A minibinder against a DUF2750 domain-containing protein from Acinetobacter gerneri

The surface that the binder covered on its target, a DUF2750 domain-containing protein from Acinetobacter gerneri, brought together one face of a helix, part of a strand and several loops. One loop offered backbone groups for hydrogen bonding, and beside it lay aromatic and aliphatic side chains, along with polar groups and arginines.

The target sequence was: MKNPYQRKTSAKSKKSQSILSPKDAYIQFLNKICHQACVYSIYNNGWTISTLVSGERAFPFWQSETLARLVLQGQWADFEIREISFKDLIERVLPYIKQQHISVALDISPDGKYLPSNADSLMIDLKRYLYLLKRTDPQLFSNQVLPEPRKLRINF

The starting binder, 67 residues long, was: MLSDEEIERELLSIEFVPSDALQRYFDFSGPEPQQYAYVRYRGREYILRVMGEEDGRERILEVRRAR

The predicted pose of the binder on its target:
Amino acid sequence: MKNPYQRKTSAKSKKSQSILSPKDAYIQFLNKICHQACVYSIYNNGWTISTLVSGERAFPFWQSETLARLVLQGQWADFEIREISFKDLIERVLPYIKQQHISVALDISPDGKYLPSNADSLMIDLKRYLYLLKRTDPQLFSNQVLPEPRKLRINF
Amino acid sequence: MLSDEEIERELLSIEFVPSDALQRYFDFSGPEPQQYAYVRYRGREYILRVMGEEDGRERILEVRRAR
């Protein structure tokens, strides 16, 4: 799918010191939301589904409130940022996104760039990342903020 | 001049959400999640309950006049 706002030929800028690859940016997203045990989205009488300039409908997620705040302009100026717990994300939100055949857009920036995803991939990758964290940083699970990966049900 | 009932029947028959929807959103407040679209249609505002389908089509399950 083409993103009409992405340009492959943009010149490198001296202001840009480092650009994460899409894969590395995605891993950073997974790591951030697992460590904080939540993700952010925007709310206005309900959780807003974006229509990207391509016409694609996508549920937006941001790794931080700060990043989400950057897009509270124009059509979203009066929206509020709300937290979705990691548990709700896996057990309710992503399954419903899948059921409604809506895609996922991670960290939409003001210039319209984002990391494309979908409910299936994100659910699987988050569950796998929790297993990794259970081995490498088990303290993240001691205060019951993160769910035990064995206890998560992923409904397809 | 169409009545609200006539417009509601028309919206239920068109098998897609009008492309100029003012907002699309999910509601997780109840036990079953729901999808809605807030639209302006024929000069009036409506809330549509929507079901997404595999081919990218949308089905309108319910129409209500917005307040």

All structures and binding effects described here came from computation, not measurement. The binder laid its first strand along the target loop carrying Trp47 and Ile49, and its next loop met the target helix at Arg92 and Tyr96. Each step made one mutation in the baseline, the best design up to that point.

The first step was F26L. Binder Phe26, in the first strand, shared a backbone hydrogen bond with target Trp47 and rested among target Ile49, Phe59, Tyr96, Ile97, Gln100 and Ile102. Of the two designs, the better predicted binder was the variant, which became the baseline. Leu26 kept all these contacts except Ile97 and Gln100. Elsewhere, binder Gln35 exchanged contact with target Ile49 for a hydrogen bond to target Arg57, and binder Glu54 lost its backbone bond to target His101. The smaller hydrophobic side chain probably fitted the pocket more comfortably.

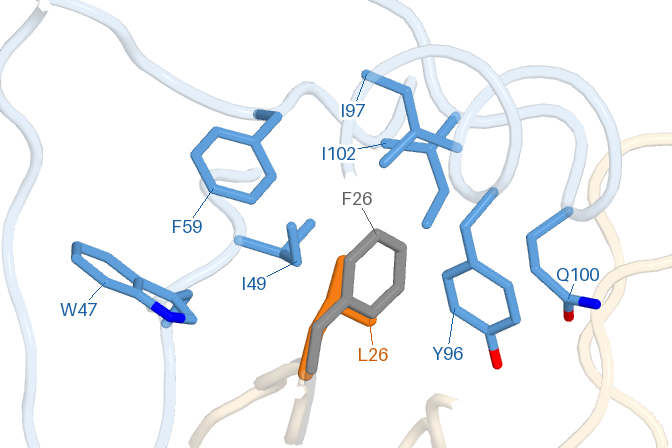
F26L among target Trp47, Ile49, Phe59, Tyr96 and Ile102, with the old side chain gray, the new one orange and target residues blue. The close-ups each come from a single predicted structure, whose polar contacts are dashed; some don't hold up in repeat predictions, and the text doesn't count them.

P31D changed a binder loop proline that had a backbone hydrogen bond to target Arg92. The variant, set against the baseline, was predicted to be a roughly equivalent binder, and it was not kept. Asp31 only grazed Arg92, and the opposite charges formed no salt bridge.

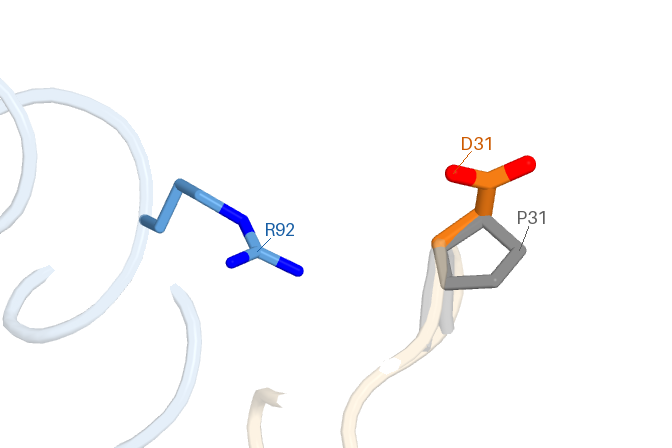
P31D beside target Arg92.

Q23Y replaced a first-strand glutamine that hydrogen-bonded to the backbone of target Asn44 and touched target Phe79. With this mutation, the modelled association seemed to deteriorate. Tyr23 bonded to target Asn45 instead, and binder Arg24 lost its packing against target Ile49. The rigid ring may have been unable to follow the glutamine's path without disturbing the strand.

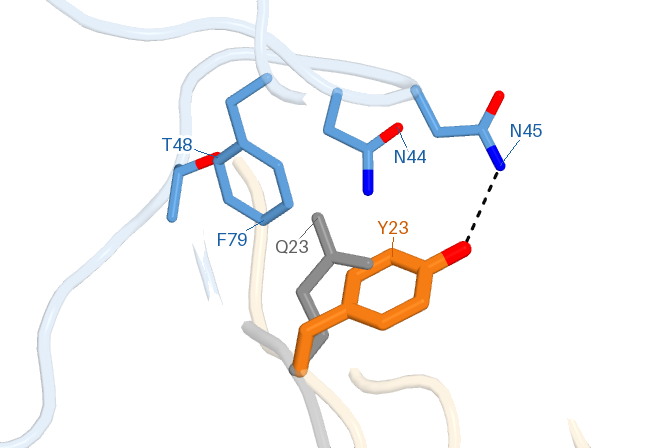
Q23Y near target Asn44, Asn45, Thr48 and Phe79.

E54Q removed the charge from a binder loop residue lying against target His101. The mutation weakened predicted affinity. Gln54 held no lasting contact with the target. Binder Glu53 gained a salt bridge to target Arg57, but binder Gln35 lost its hydrogen bond to that arginine and binder Glu58 its packing there. The carboxylate perhaps helped to position this loop.

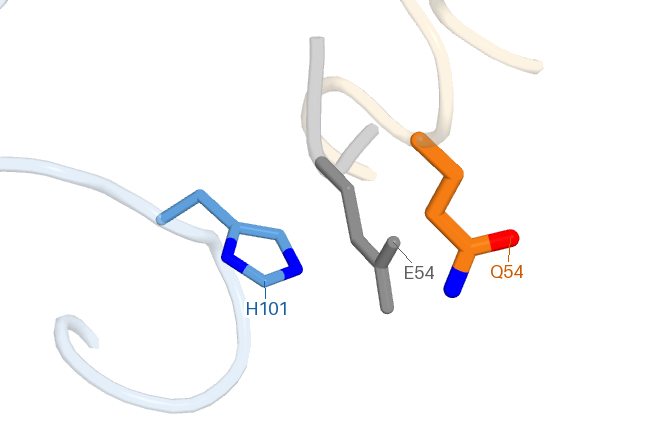
E54Q beside target His101.

R57M altered the binder's own Arg57, in the fourth strand, which just brushed the target arginine of the same number. The binder bearing it was expected to stick far worse than the baseline. Met57 made no persistent contact. Binder Asp20 gained a backbone hydrogen bond to target Arg57, while binder Arg24 lost its packing and Gln35 its hydrogen bond there, and binder Gln23 lost its bond to the backbone of target Asn44. So large an effect from so marginal a contact suggested an indirect role, possibly in the binder's own structure.

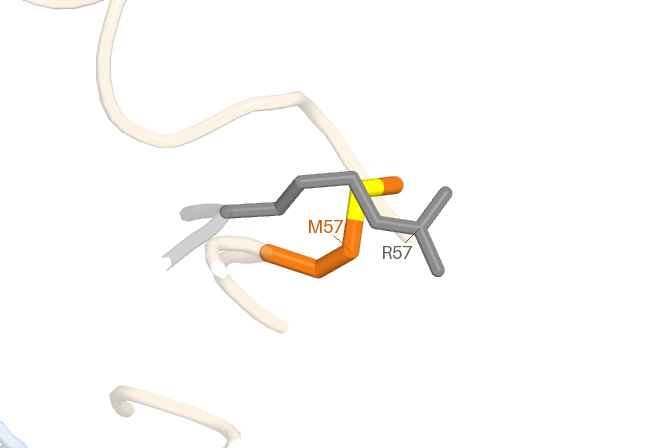
R57M in the binder, with no target residue near enough to be drawn.

R24H lay in the first strand, where binder Arg24 paired its backbone with target Ile49 and leaned on both Ile49 and target Arg57, bringing like charges close. Computed binding after R24H was stronger, and the mutation joined F26L in the baseline. His24 preserved the pairing and packing and added a hydrogen bond to target Arg57, although binder Gln35 lost its own. A largely neutral ring probably relieved repulsion while giving the arginine a partner.

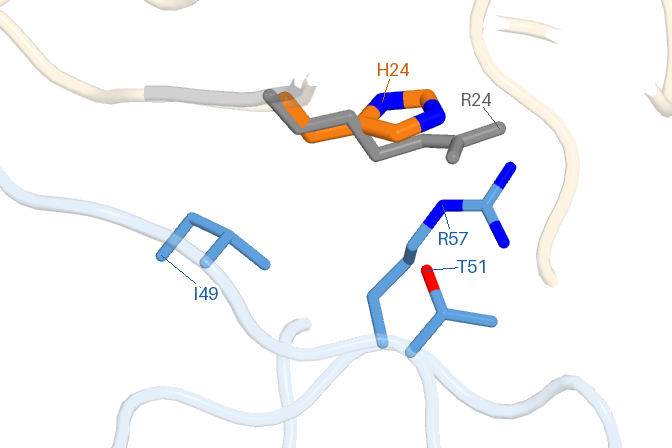
R24H near target Ile49, Thr51 and Arg57.

L26E replaced the binder leucine that paired with target Trp47 and sat among target Ile49, Phe59, Tyr96 and Ile102. Of the baseline and the variant, the better predicted binder was by far the baseline. The variant could not be placed reliably on the target. A likely cause was the cost of stripping water from a carboxylate in a hydrophobic pocket.

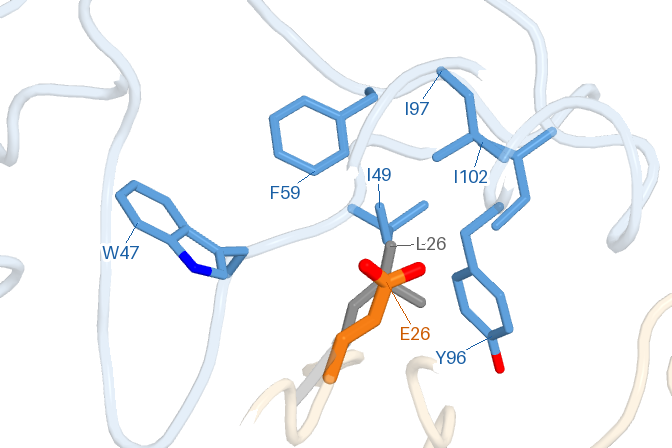
L26E laid onto the baseline pose, among target Trp47, Ile49, Phe59, Tyr96, Ile97 and Ile102.

F28V changed a binder loop residue whose ring lay against target Trp47, Arg92, Val93 and Tyr96, and which also had a backbone hydrogen bond to Arg92. Set against the baseline, the variant was a far weaker binder in the prediction. No trustworthy arrangement of the complex emerged. The short, branched valine presumably could not fill the space the ring had occupied.

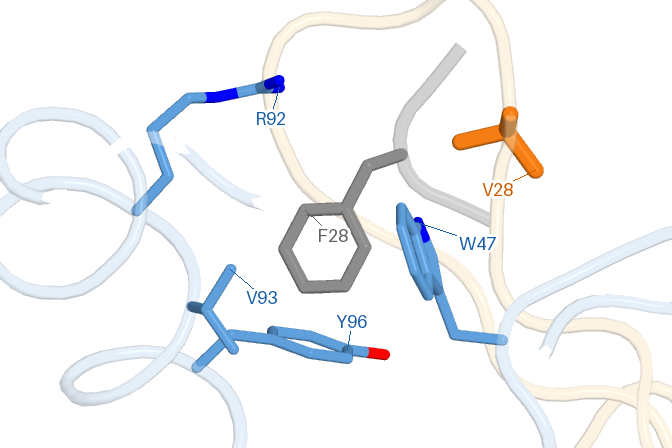
F28V laid onto the baseline pose, with target Trp47, Arg92, Val93 and Tyr96.

G30Y added a side chain in the same loop, where binder Gly30 made a backbone hydrogen bond to target Arg92. With G30Y, the modelled association seemed to deteriorate sharply. Tyr30 kept that bond but added nothing, and binder Gln35 lost its backbone bond to target Tyr96. The loop may have needed a conformation that glycine adopts more easily than other residues.

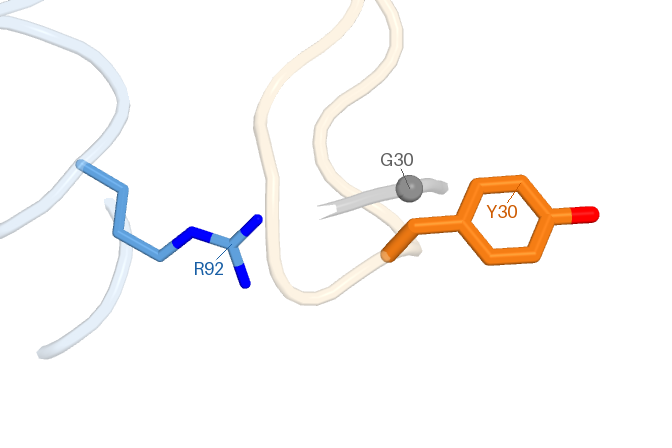
G30Y beside target Arg92.

F28Y added a hydroxyl to the binder ring nestled against target Trp47, Arg92, Val93 and Tyr96. This greatly weakened predicted affinity. The variant's position on the target was uncertain, leaving no contacts to interpret. The site may have offered the hydroxyl neither room nor a hydrogen-bonding partner.

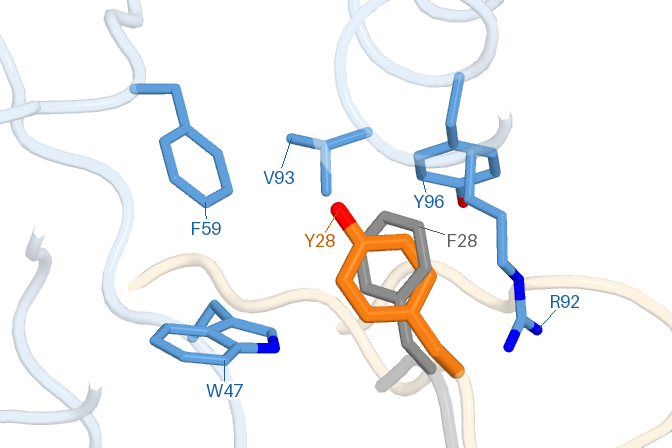
F28Y with target Trp47, Phe59, Arg92, Val93 and Tyr96.

Y25R replaced the first-strand tyrosine that lay over target Asn45 and Gly46. The binder bearing it was predicted to hold the target much less well than the baseline. Arg25 still touched both residues, and it also reached target Asn44 and bonded to its backbone, so the contacts alone did not explain the loss. A flat ring may have covered the backbone at this glycine better than a flexible, charged chain.

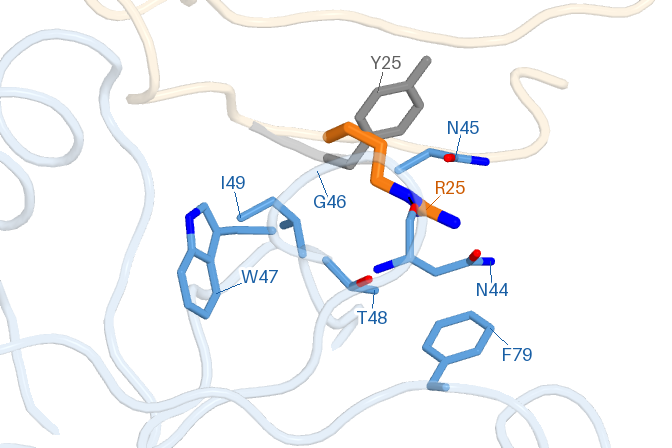
Y25R along the target loop from Asn44 to Ile49, with target Phe79.

F28L put an aliphatic side chain in place of the binder ring that met target Trp47, Arg92, Val93 and Tyr96. Computed binding after F28L was far weaker. Leu28 retained Trp47, Val93 and the backbone bond to Arg92, but no longer packed against Arg92 or Tyr96. Binder Leu26 also slipped from target Ile102, while binder Gln35 gained contact with target Ile49. Taken with the valine and tyrosine results, this suggested a site shaped for a broad, wholly nonpolar ring.

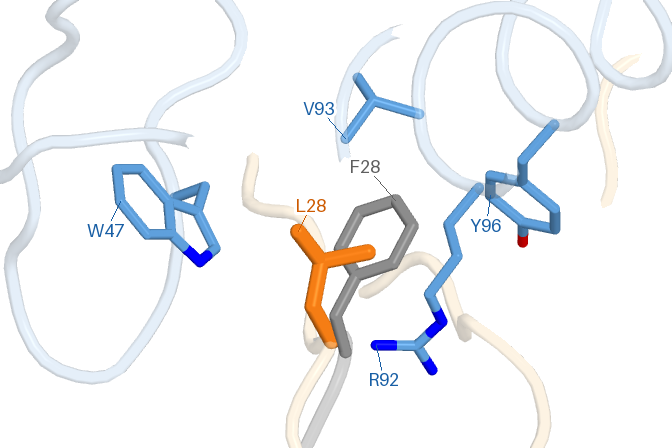
F28L with target Trp47, Arg92, Val93 and Tyr96.

Q34I changed a second-strand glutamine in glancing contact with target Tyr96. Of the baseline and the variant, neither was clearly the better predicted binder, and the baseline stood. Ile34 touched Tyr96 just as lightly, so this side chain probably contributed little to recognition.

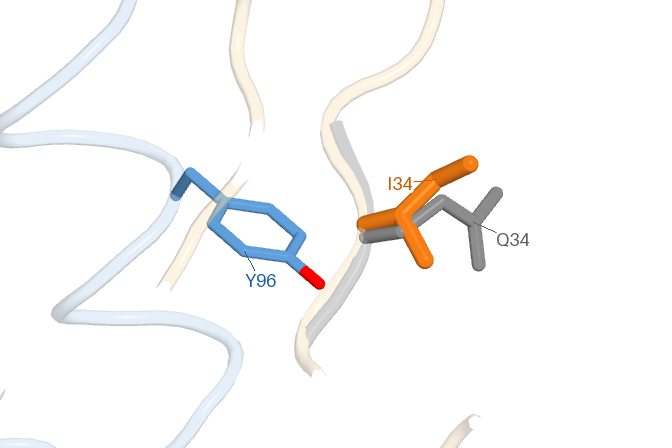
Q34I beside target Tyr96.

P33Q replaced a binder loop proline that rested on target Tyr96. Set against the baseline, the variant was computed to be a far weaker binder. Its bound geometry could not be established with confidence. Proline both restrains a backbone and sits well on aromatic rings, and glutamine may have forfeited both advantages.

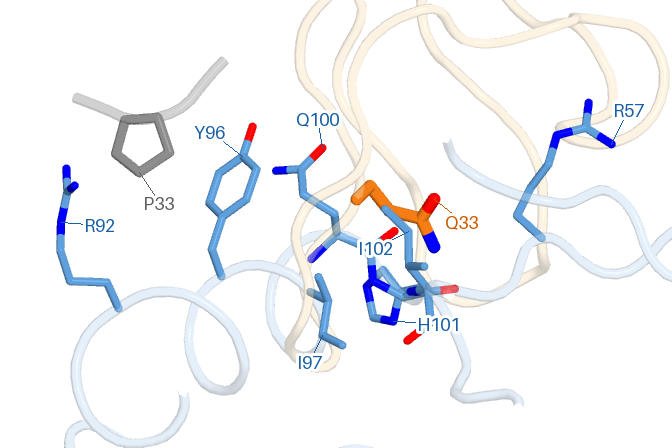
P33Q laid onto the baseline pose, with target residues including Arg92, Tyr96, Ile97 and Gln100.

Q35M lay in the second strand, where binder Gln35 made a backbone hydrogen bond to target Tyr96 and a further hydrogen bond to target Gln100. With Q35M, the predicted association seemed to worsen. Met35 kept the backbone bond but merely packed against Gln100, and it reached target Ile102, which binder Leu26 no longer touched. It apparently gave up a useful polar bond and may have crowded the leucine.

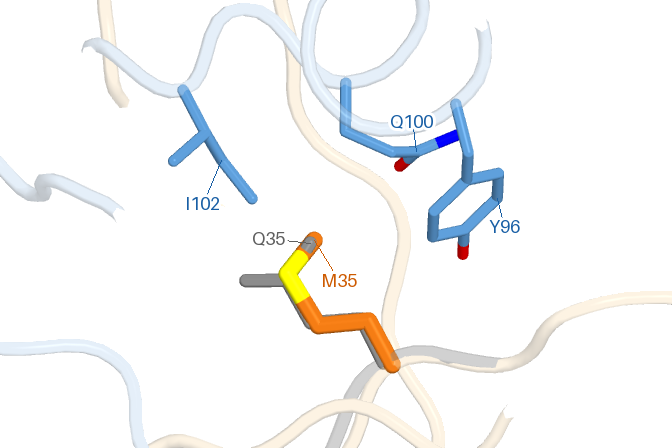
Q35M near target Tyr96, Gln100 and Ile102.

Y25H exchanged the binder ring covering target Asn45 and Gly46 for a smaller one. The mutation lowered predicted affinity. His25 stayed on Gly46, and a hydrogen bond to the backbone of Asn45 replaced its packing there. That bond probably did not repay the lost aromatic surface.

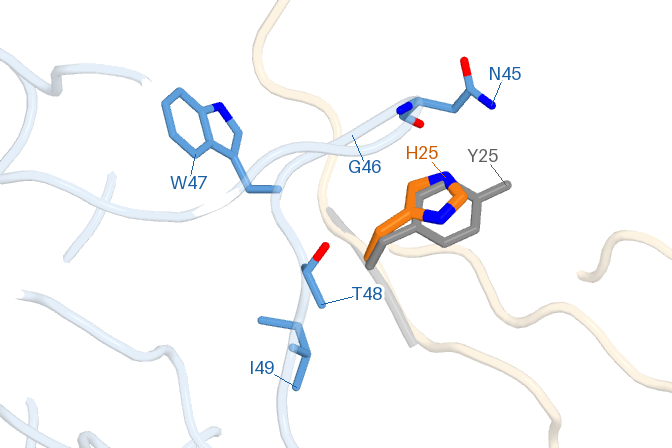
Y25H along the target loop from Asn45 to Ile49.

Y25L put a branched aliphatic group where the same tyrosine met target Asn45 and Gly46. The binder bearing it was expected to stick far worse than the baseline. Leu25 touched both residues and target Thr48, and binder Gln23 gained contacts with target Thr48, Ile49 and Trp76. However, binder Gln35 and Gly52 lost their backbone bonds to target Tyr96 and Gln100, and binder Glu54 left target His101. The binder may have shifted toward the target loop and away from the helix. Histidine had cost least at this position, consistent with a preference for a flat ring.

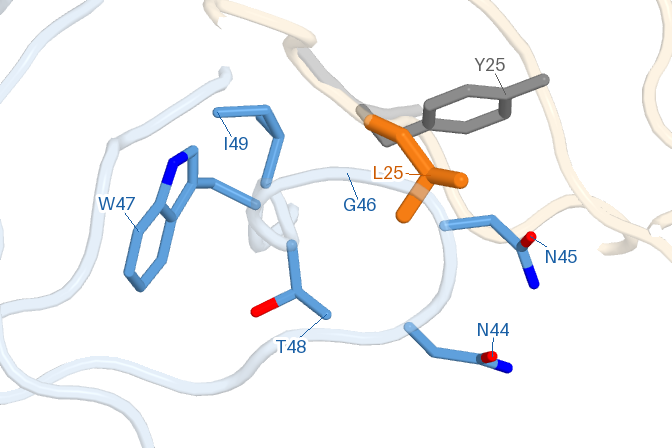
Y25L along the target loop from Asn44 to Ile49.

The best design overall was R24H/F26L, which had a confidently modelled interface and was predicted to bind far better than the start. Its sequence was: MLSDEEIERELLSIEFVPSDALQHYLDFSGPEPQQYAYVRYRGREYILRVMGEEDGRERILEVRRAR

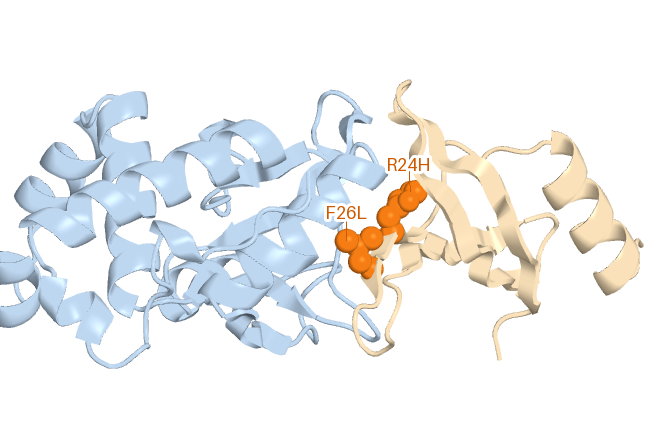
The whole R24H/F26L complex, with the target pale blue, the binder pale orange and the mutated side chains as orange spheres.

The predictions favored a binder strand whose backbone paired with target Ile49 and Trp47 at positions 24 and 26. Along it, they preferred histidine to arginine at 24, beside target Arg57, a tyrosine ring at 25 over target Asn45 and Gly46, and leucine at 26 in the hydrophobic pocket. Against the target helix, they favored binder Phe28, Gly30 and Pro33, with a hydrogen-bonding glutamine at 35. Binder Gln23, Glu54 and Arg57 were also best retained, whereas positions 31 and 34 each tolerated the one mutation tried. The changes to avoid, by these predictions, were a charge in the pocket, a positive side chain pressed against target Arg57, a smaller or hydroxylated residue at 28, loss of the ring at 25, and replacement of the loop's Gly30 or Pro33.